User: What surface does this minibinder cover?

Model: It lies across a helical face of a bacterial HTH tetR-type domain-containing protein, where aromatic and aliphatic side chains sit among charged ones. All structures and binding outcomes here are predicted rather than measured.

User: The target sequence is: MKRQAKIEIQNALVDLMAEYPFQEISTKMICAYCNINRSTFYDYYKDKFDLLDTINSKHKEKFQFLLSALHHNFENIKQDKLKLYKFFIIIAKYIKHNEQFFKDILVTYPMKTLFIDYINLARDYYQQIMNDYSTTVTNKQLYVTYIIGGQAGVFINWLSNGCNESPEEVADILLANTIKLQN

The starting binder is: MSRKERALARLTALIQAAADDGDGGDDPDFFDLVEVILNDDDLAAAYRSNPEARRRFRALVRRQ

Backbone model:
């Protein structure tokens, strides 16, 4: 029961964010949407900011896990482009599986702070990968920023069009434009 | 067993099974396991909270 109620409250916020800026969403609106009283909401969450942070932190932890897995497996990935392709397919599938949340925060009513958090996560791990390898790139930080900017642009556009391309099609574009990491 | 304890046991078993299959060390089982952990909130939480599980998982492909 407690786990089901938490999920229903989280889904209510995600559904409401498709129609309203986060600032306009009240605890009362969330409770009305999932047909609970306010005392039930406060059993689980301090306020709407705590609720949003709970949802977003789950996704950030999963992206951190993915990026860590990429970093620790990079020697094998460097030798086998199919492994990097599989990594991009996994991340694309994850984004599509959670498409409503990511569209809410990145496209419908963009939340700059949350977007920057994901960018910083990716930058930290890509920078560690670049630091572990000898490379001809003279400014590793700018190169990493360029690569992440391209990846973010592709994912945001994909979310904007309802994820019409397959995860494999998205992964193809990301792979083709990450070729320099293999040099 | 608690939910947390069951998740850690499942994670440990999955990592050990992948290690026992060790037919390449760099084979696709690593990213298959990545995807399994990614899509199960209980496994992801167990992974995040257990440094030994993280070390053993990372060892599946690195210099193995």

Call the best design so far the template, and make each mutant from it. Does p.Arg3Tyr with p.Phe31Asp and p.Val61His compromise binding?

Model: Yes, severely, the prediction says. In the template, binder Arg3 meets target Arg3, Val61 touches target Asn73 and Asn76, and Phe31, on helix 2, nestles against target Ile77, Phe87 and Ile90. The mutant has no reliable pose. A carboxylate plausibly suits that greasy patch poorly, but the substitutions aren't tested separately.

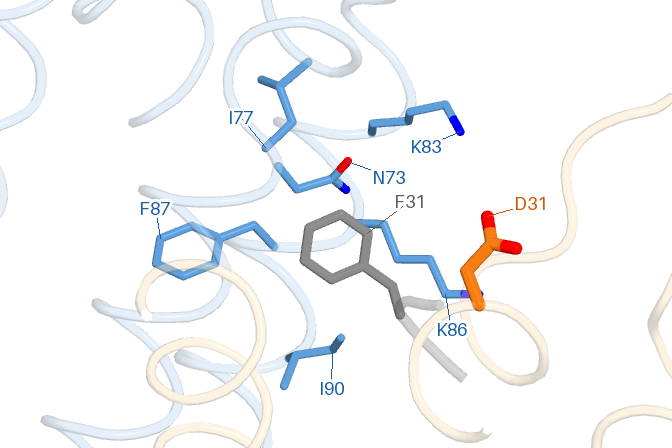
The p.Phe31Asp substitution on the template's pose near target Ile77, Phe87 and Ile90, with the old side chain gray, the new orange and target residues blue. Throughout, dashed lines are the polar contacts of just the one model drawn; a bond that most other predictions lack is treated as absent in the text.

User: Would p.Phe31Gln with p.Val61Ile be a step backward?

Model: Yes, predicted binding worsens sharply, and no dependable placement emerges. Isoleucine keeps binder position 61 hydrophobic, whereas glutamine replaces the ring at 31 with a polar amide. I suspect the lost ring, without proof.

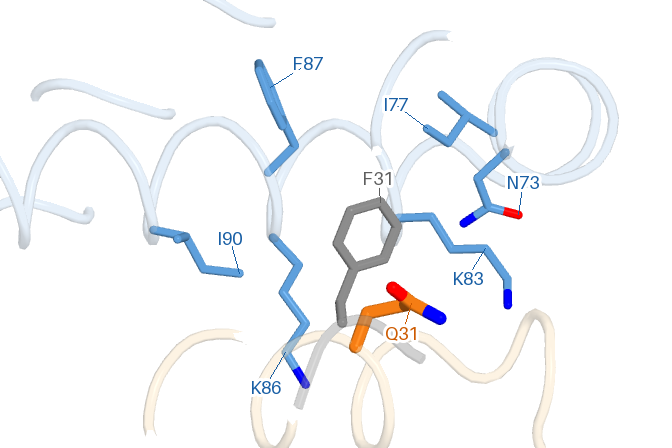
The p.Phe31Gln substitution on the template's pose near target Ile77, Phe87 and Ile90.

User: What happens when the binder carries p.Glu35Arg and p.Leu38Ile?

Model: Binding probably deteriorates. Binder Glu35 forms a salt bridge with target Lys93, and Leu38 rests against target Lys62, Phe65, Leu66 and Tyr94. Arginine might repel Lys93, and isoleucine reshapes the packing, but the mutant's pose is too uncertain to tell.

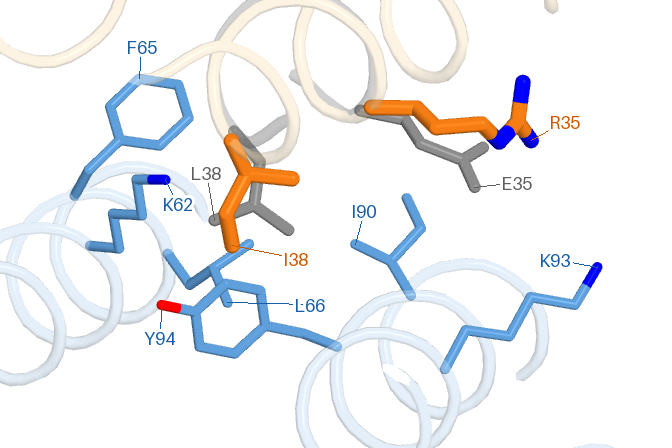
The p.Leu38Ile and p.Glu35Arg substitutions with target Lys62, Phe65, Leu66, Lys93 and Tyr94.

User: Do p.Phe31Gln, p.Asp32Tyr and p.Asp40Asn together compromise binding?

Model: Yes, a large loss is predicted, with no trustworthy pose. Besides the Phe31 ring, the binder gives up the Asp32 charge that pairs with target Lys86. Its loop residue Asp40 only grazes target Lys62, so may matter less.

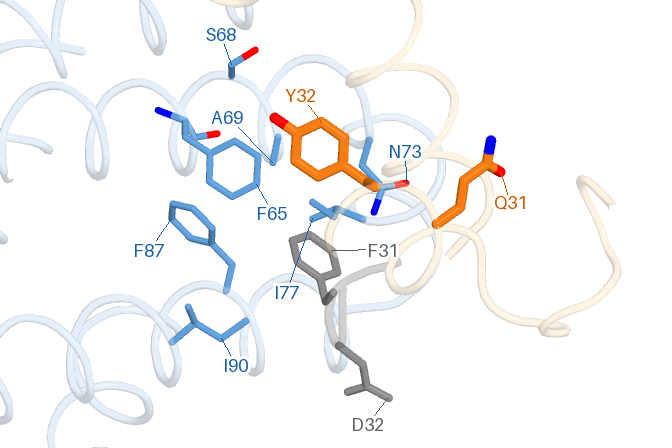
The p.Phe31Gln and p.Asp32Tyr substitutions on the template's pose near target Asn73, Phe87 and Ile90.

User: Would p.Arg3Ala with p.Asp41Gly set the binder back?

Model: Yes, a long way in the prediction, which finds no convincing pose. Alanine removes a like-charge encounter with target Arg3, but glycine removes the salt bridges from binder Asp41 to target Lys58 and Lys62. Its flexibility could also loosen helix 3.

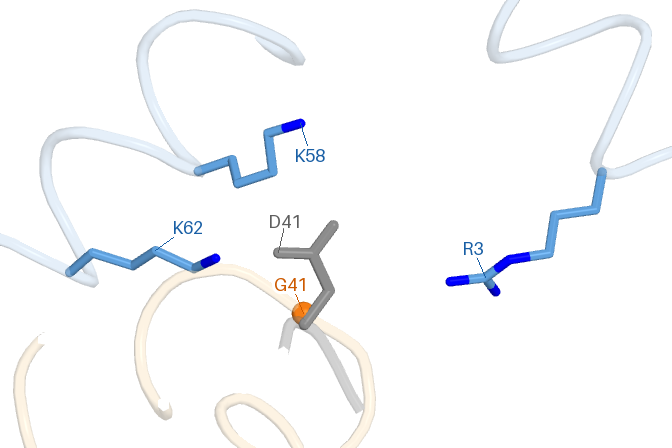
The p.Asp41Gly substitution on the template's pose near target Arg3, Lys58 and Lys62.

User: How does binding respond to p.Arg3Leu, p.Leu38Phe and p.Asp40Arg?

Model: It probably falls steeply. Phenylalanine may crowd the space binder Leu38 occupies by target Phe65 and Tyr94, while Arg40 would bring positive charge toward target Lys62. Without a settled pose, these remain guesses, as does the role of Leu3.

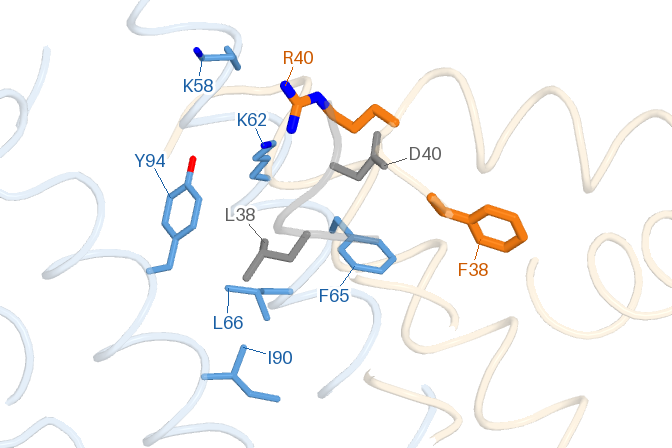
The p.Leu38Phe and p.Asp40Arg substitutions on the template's pose near target Lys62, Phe65 and Tyr94.

User: Does p.Leu38Val with p.Ala44Ile compromise binding?

Model: No, it's a large predicted improvement, and this becomes the template. Binder Val38 keeps the backbone hydrogen bond to target Lys62 and the packing on Phe65 and Leu66, though it loses Tyr94. On helix 3, Ala44 hardly reaches target Lys62, whereas Ile44 lies against both that residue and Phe65. The extra hydrophobic cover may explain the gain, but neither substitution is isolated.

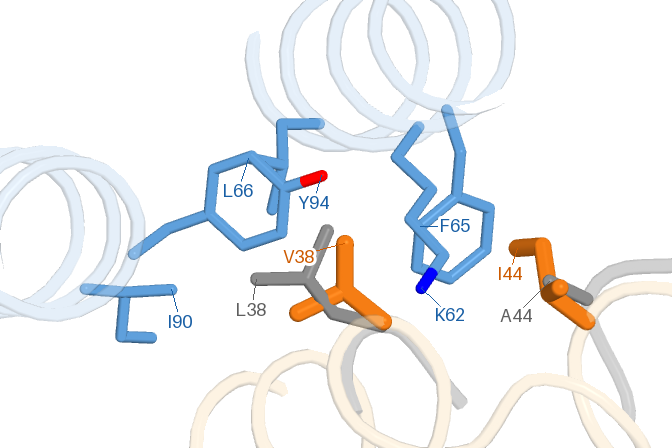
The p.Leu38Val and p.Ala44Ile substitutions with target Lys62, Phe65, Leu66 and Tyr94.

User: Would p.Val34Ile with p.Arg58Tyr be a step backward?

Model: Yes, modelled binding worsens. Binder Ile34 adds target Ile90 to valine's contacts with Phe65 and Ala69. Tyr58, on helix 4, stays against target His72 and gains a hydrogen bond to Ser68. Elsewhere, binder Asp41 gains a salt bridge, Asp32 loses one, and Phe30 and Phe31 shed some packing. That mixed picture doesn't clearly explain the decline.

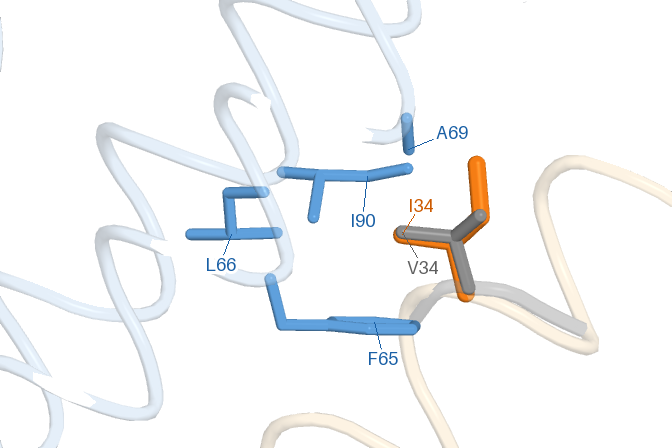
The p.Val34Ile substitution with target Phe65, Leu66, Ala69 and Ile90.

User: What happens with p.Asp26Asn, p.Asp32Val and p.Val61Ile?

Model: Binding probably weakens. Binder position 26 has no lasting target contact either way, and Ile61 touches target His72 and Asn73 just as valine does. Val32 cannot make the salt bridge to target Lys86, and neighboring packing rearranges, either of which might contribute.

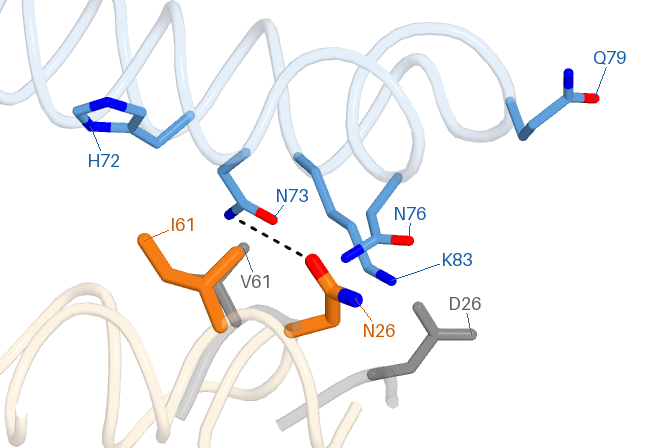
The p.Val61Ile and p.Asp26Asn substitutions with target His72, Asn73, Asn76 and Lys83.

User: Do p.Gly25Tyr, p.Phe31Gln and p.Ile44Gly compromise binding?

Model: Yes, heavily, by prediction, leaving no credible pose. Binder Gly25 is a loop residue without steady target contact. The other substitutions strip hydrophobic cover from separate patches, target Phe87 and Ile90 at position 31 and target Phe65 at 44, which seems the likelier cause.

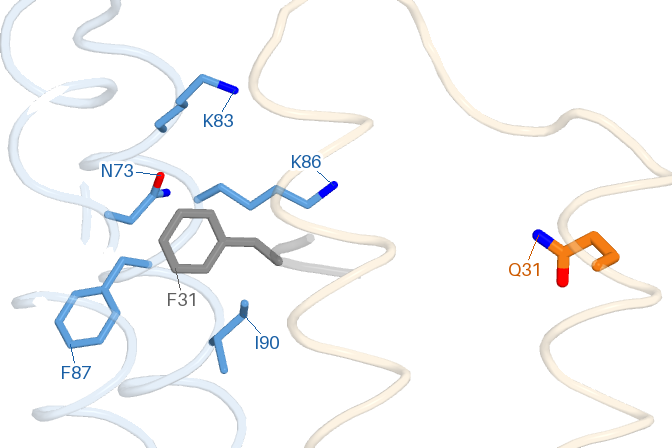
The p.Phe31Gln substitution on the template's pose near target Lys86, Phe87 and Ile90.

User: Would p.Phe31Leu with p.Glu35Ile lose ground?

Model: Yes, predicted binding worsens greatly. The pose shifts, and binder Leu31 keeps target Lys86 and Ile90 but lets go of Asn73, Lys83 and Phe87. Ile35 merely brushes target Lys93, where glutamate makes a salt bridge. Being hydrophobic is apparently not enough to replace this pair.

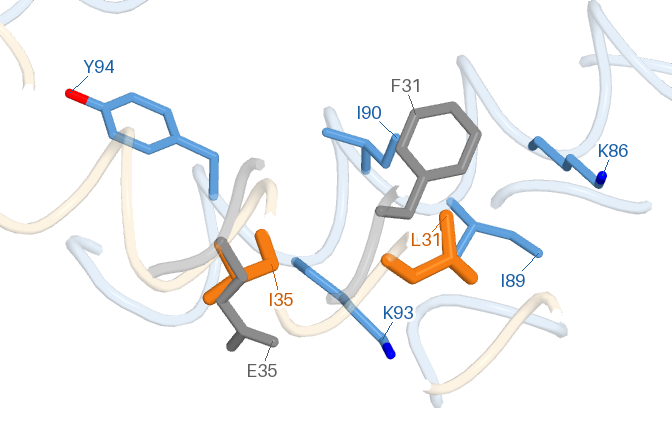
The p.Phe31Leu and p.Glu35Ile substitutions near target Lys86, Ile90 and Lys93, with the old binder overlaid on the new pose.

User: What becomes of binding with p.Val34Ile, p.Tyr47Phe and p.Arg58Tyr?

Model: It probably improves, making this the new template. Binder Ile34 now faces target Phe87 and Ile90, where valine meets Phe65 and Ala69. Tyr58 retains target His72 and adds packing and a hydrogen bond at Ser68. Binder Asp32 loses its salt bridge, so that link looks dispensable.

Only p.Tyr47Phe separates this from the earlier p.Val34Ile and p.Arg58Tyr mutant, so removing the hydroxyl helps in this combination. Either ring lies against target Phe65, so the contacts at 47 don't show why.

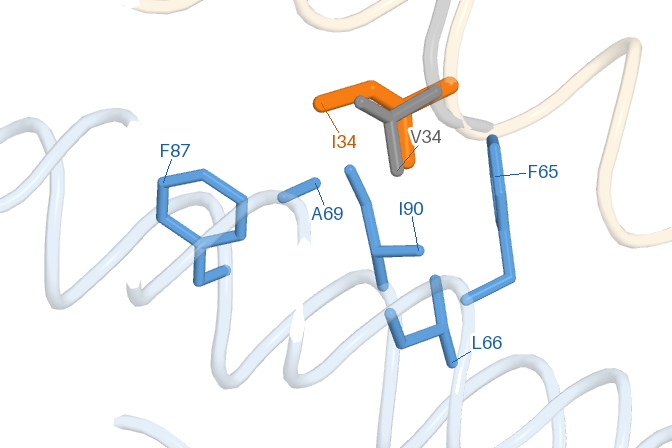
The p.Val34Ile substitution with target Phe65, Ala69, Phe87 and Ile90.

User: Does p.Thr12Arg with p.Phe30Met compromise binding?

Model: No, the prediction improves, and both substitutions join the template. Binder position 12, on helix 1, makes no consistent target contact before or after. Met30 keeps phenylalanine's contact with target Asn73 but loses Phe87. These contacts don't account for the gain.

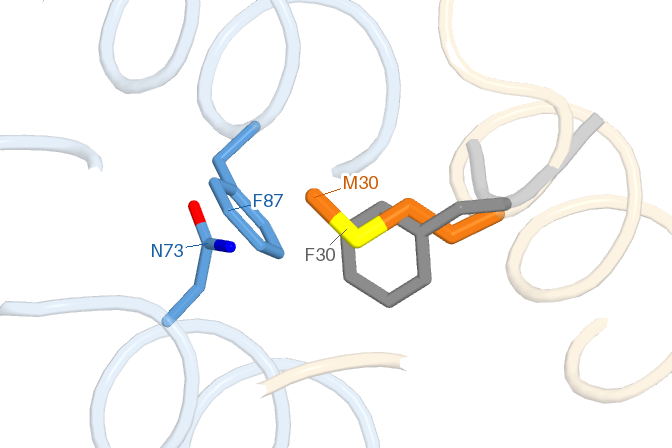
The p.Phe30Met substitution with target Asn73 and Phe87.

User: Would p.Asp27Thr, p.Tyr58Lys and p.Arg63Ser be a step backward?

Model: Yes, a large one in the model. The binder's loop loses the salt bridge from Asp27 to target Lys86. Lys58 still touches target His72 but lacks tyrosine's hydrogen bond and packing at Ser68. Position 63 only skims target Asn76 either way, so the other losses are more plausible causes.

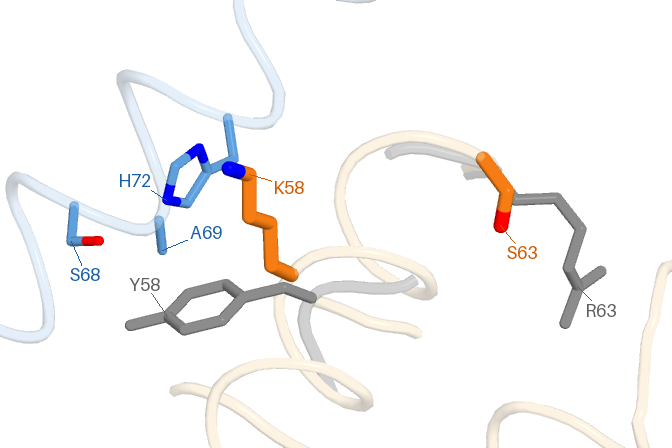
The p.Tyr58Lys and p.Arg63Ser substitutions with target Ser68, Ala69 and His72.

User: What happens when it carries p.Arg3Lys and p.Val38Thr?

Model: Binding probably deteriorates badly. Binder Lys3 preserves the like-charge encounter with target Arg3. Thr38 keeps the backbone hydrogen bond to target Lys62 but stops packing against it, and binder Ile44 loses target Glu61. Threonine is shaped like valine, so the cost may lie in placing a hydroxyl against target Phe65, Leu66 and Tyr94, which Val38 also reaches in this template.

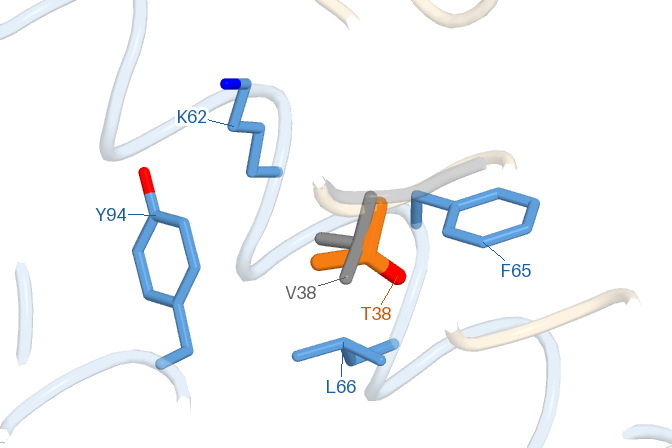
The p.Val38Thr substitution with target Lys62, Phe65, Leu66 and Tyr94.

User: Does p.Phe31Gln with p.Tyr58Asn compromise binding?

Model: Yes, the predicted drop is large. Binder Gln31 retains target Lys86 and Ile90 but loses Lys83 and Phe87, while Asn58 retains target His72 but loses Ser68. The smaller amides seem unable to span what the rings cover.

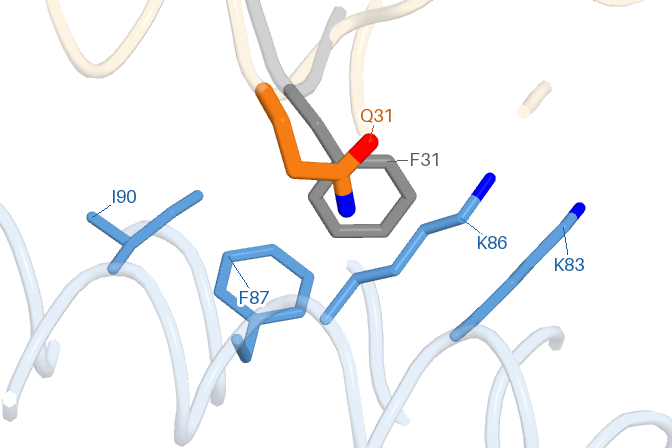
The p.Phe31Gln substitution with target Lys83, Lys86, Phe87 and Ile90.

User: Would p.Phe31Leu with p.Phe57Tyr move the binder backward?

Model: Yes, predicted binding worsens. Binder Leu31 keeps phenylalanine's partners this time, but Tyr57 only grazes target Ala69 and Asn73, whereas Phe57 sits against Phe65 and Ala69. Binder Ile34 also trades target Phe87 and Ile90 for Phe65. New salt bridges from binder Asp29 and Asp32 to target Lys86 apparently don't repay the disturbed packing.

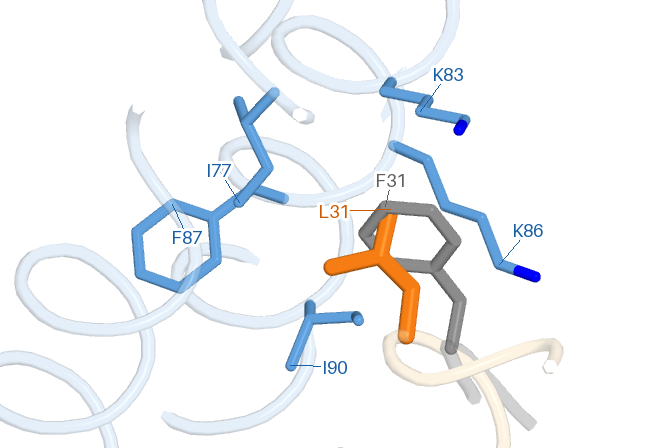
The p.Phe31Leu substitution with target Lys83, Lys86, Phe87 and Ile90.

User: Which design comes out best overall?

Model: The template carrying p.Thr12Arg, p.Phe30Met, p.Val34Ile, p.Leu38Val, p.Ala44Ile, p.Tyr47Phe and p.Arg58Tyr. It is predicted to bind far better than the start, with a confidently modelled interface.

Its sequence is: MSRKERALARLRALIQAAADDGDGGDDPDMFDLIEVIVNDDDLIAAFRSNPEARRRFYALVRRQ

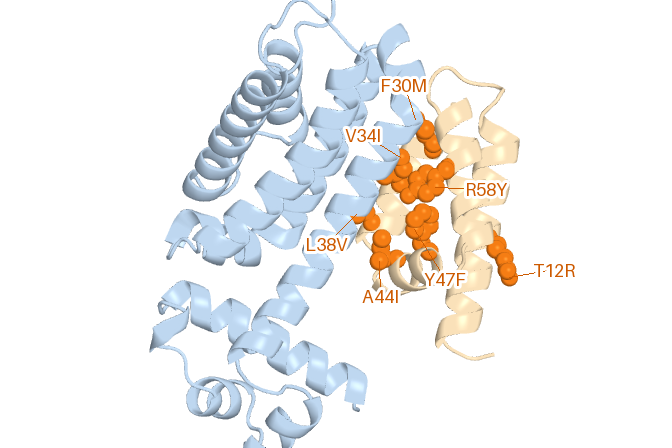
The whole final complex, with the target pale blue, the binder pale orange and side chains that differ from the start as orange spheres.

User: So what does this target want from a binder?

Model: The predictions favor hydrophobic cover on two patches. Target Phe87 and Ile90 take binder Phe31 and Ile34, and every mutant replacing Phe31 fares worse. Target Phe65 is surrounded by binder Ile37, Val38, Ile44, Phe47 and Phe57, with compact valine at 38 and a larger aliphatic group at 44.

Around these patches, they favor acidic binder residues facing target lysines: Asp27 with Lys86, Glu35 with Lys93, and Asp41 with Lys62. Binder Arg48 pairs with target Glu61, and Tyr58, in the company of Phe47, spans target Ser68 and His72.

They disfavor polar groups at binder positions 31, 38 and 57, glycine at 41 or 44, and losing those acidic partners. Since the substitutions come in groups, these preferences are inferences, and a mutant that gains contacts can still be predicted to bind worse.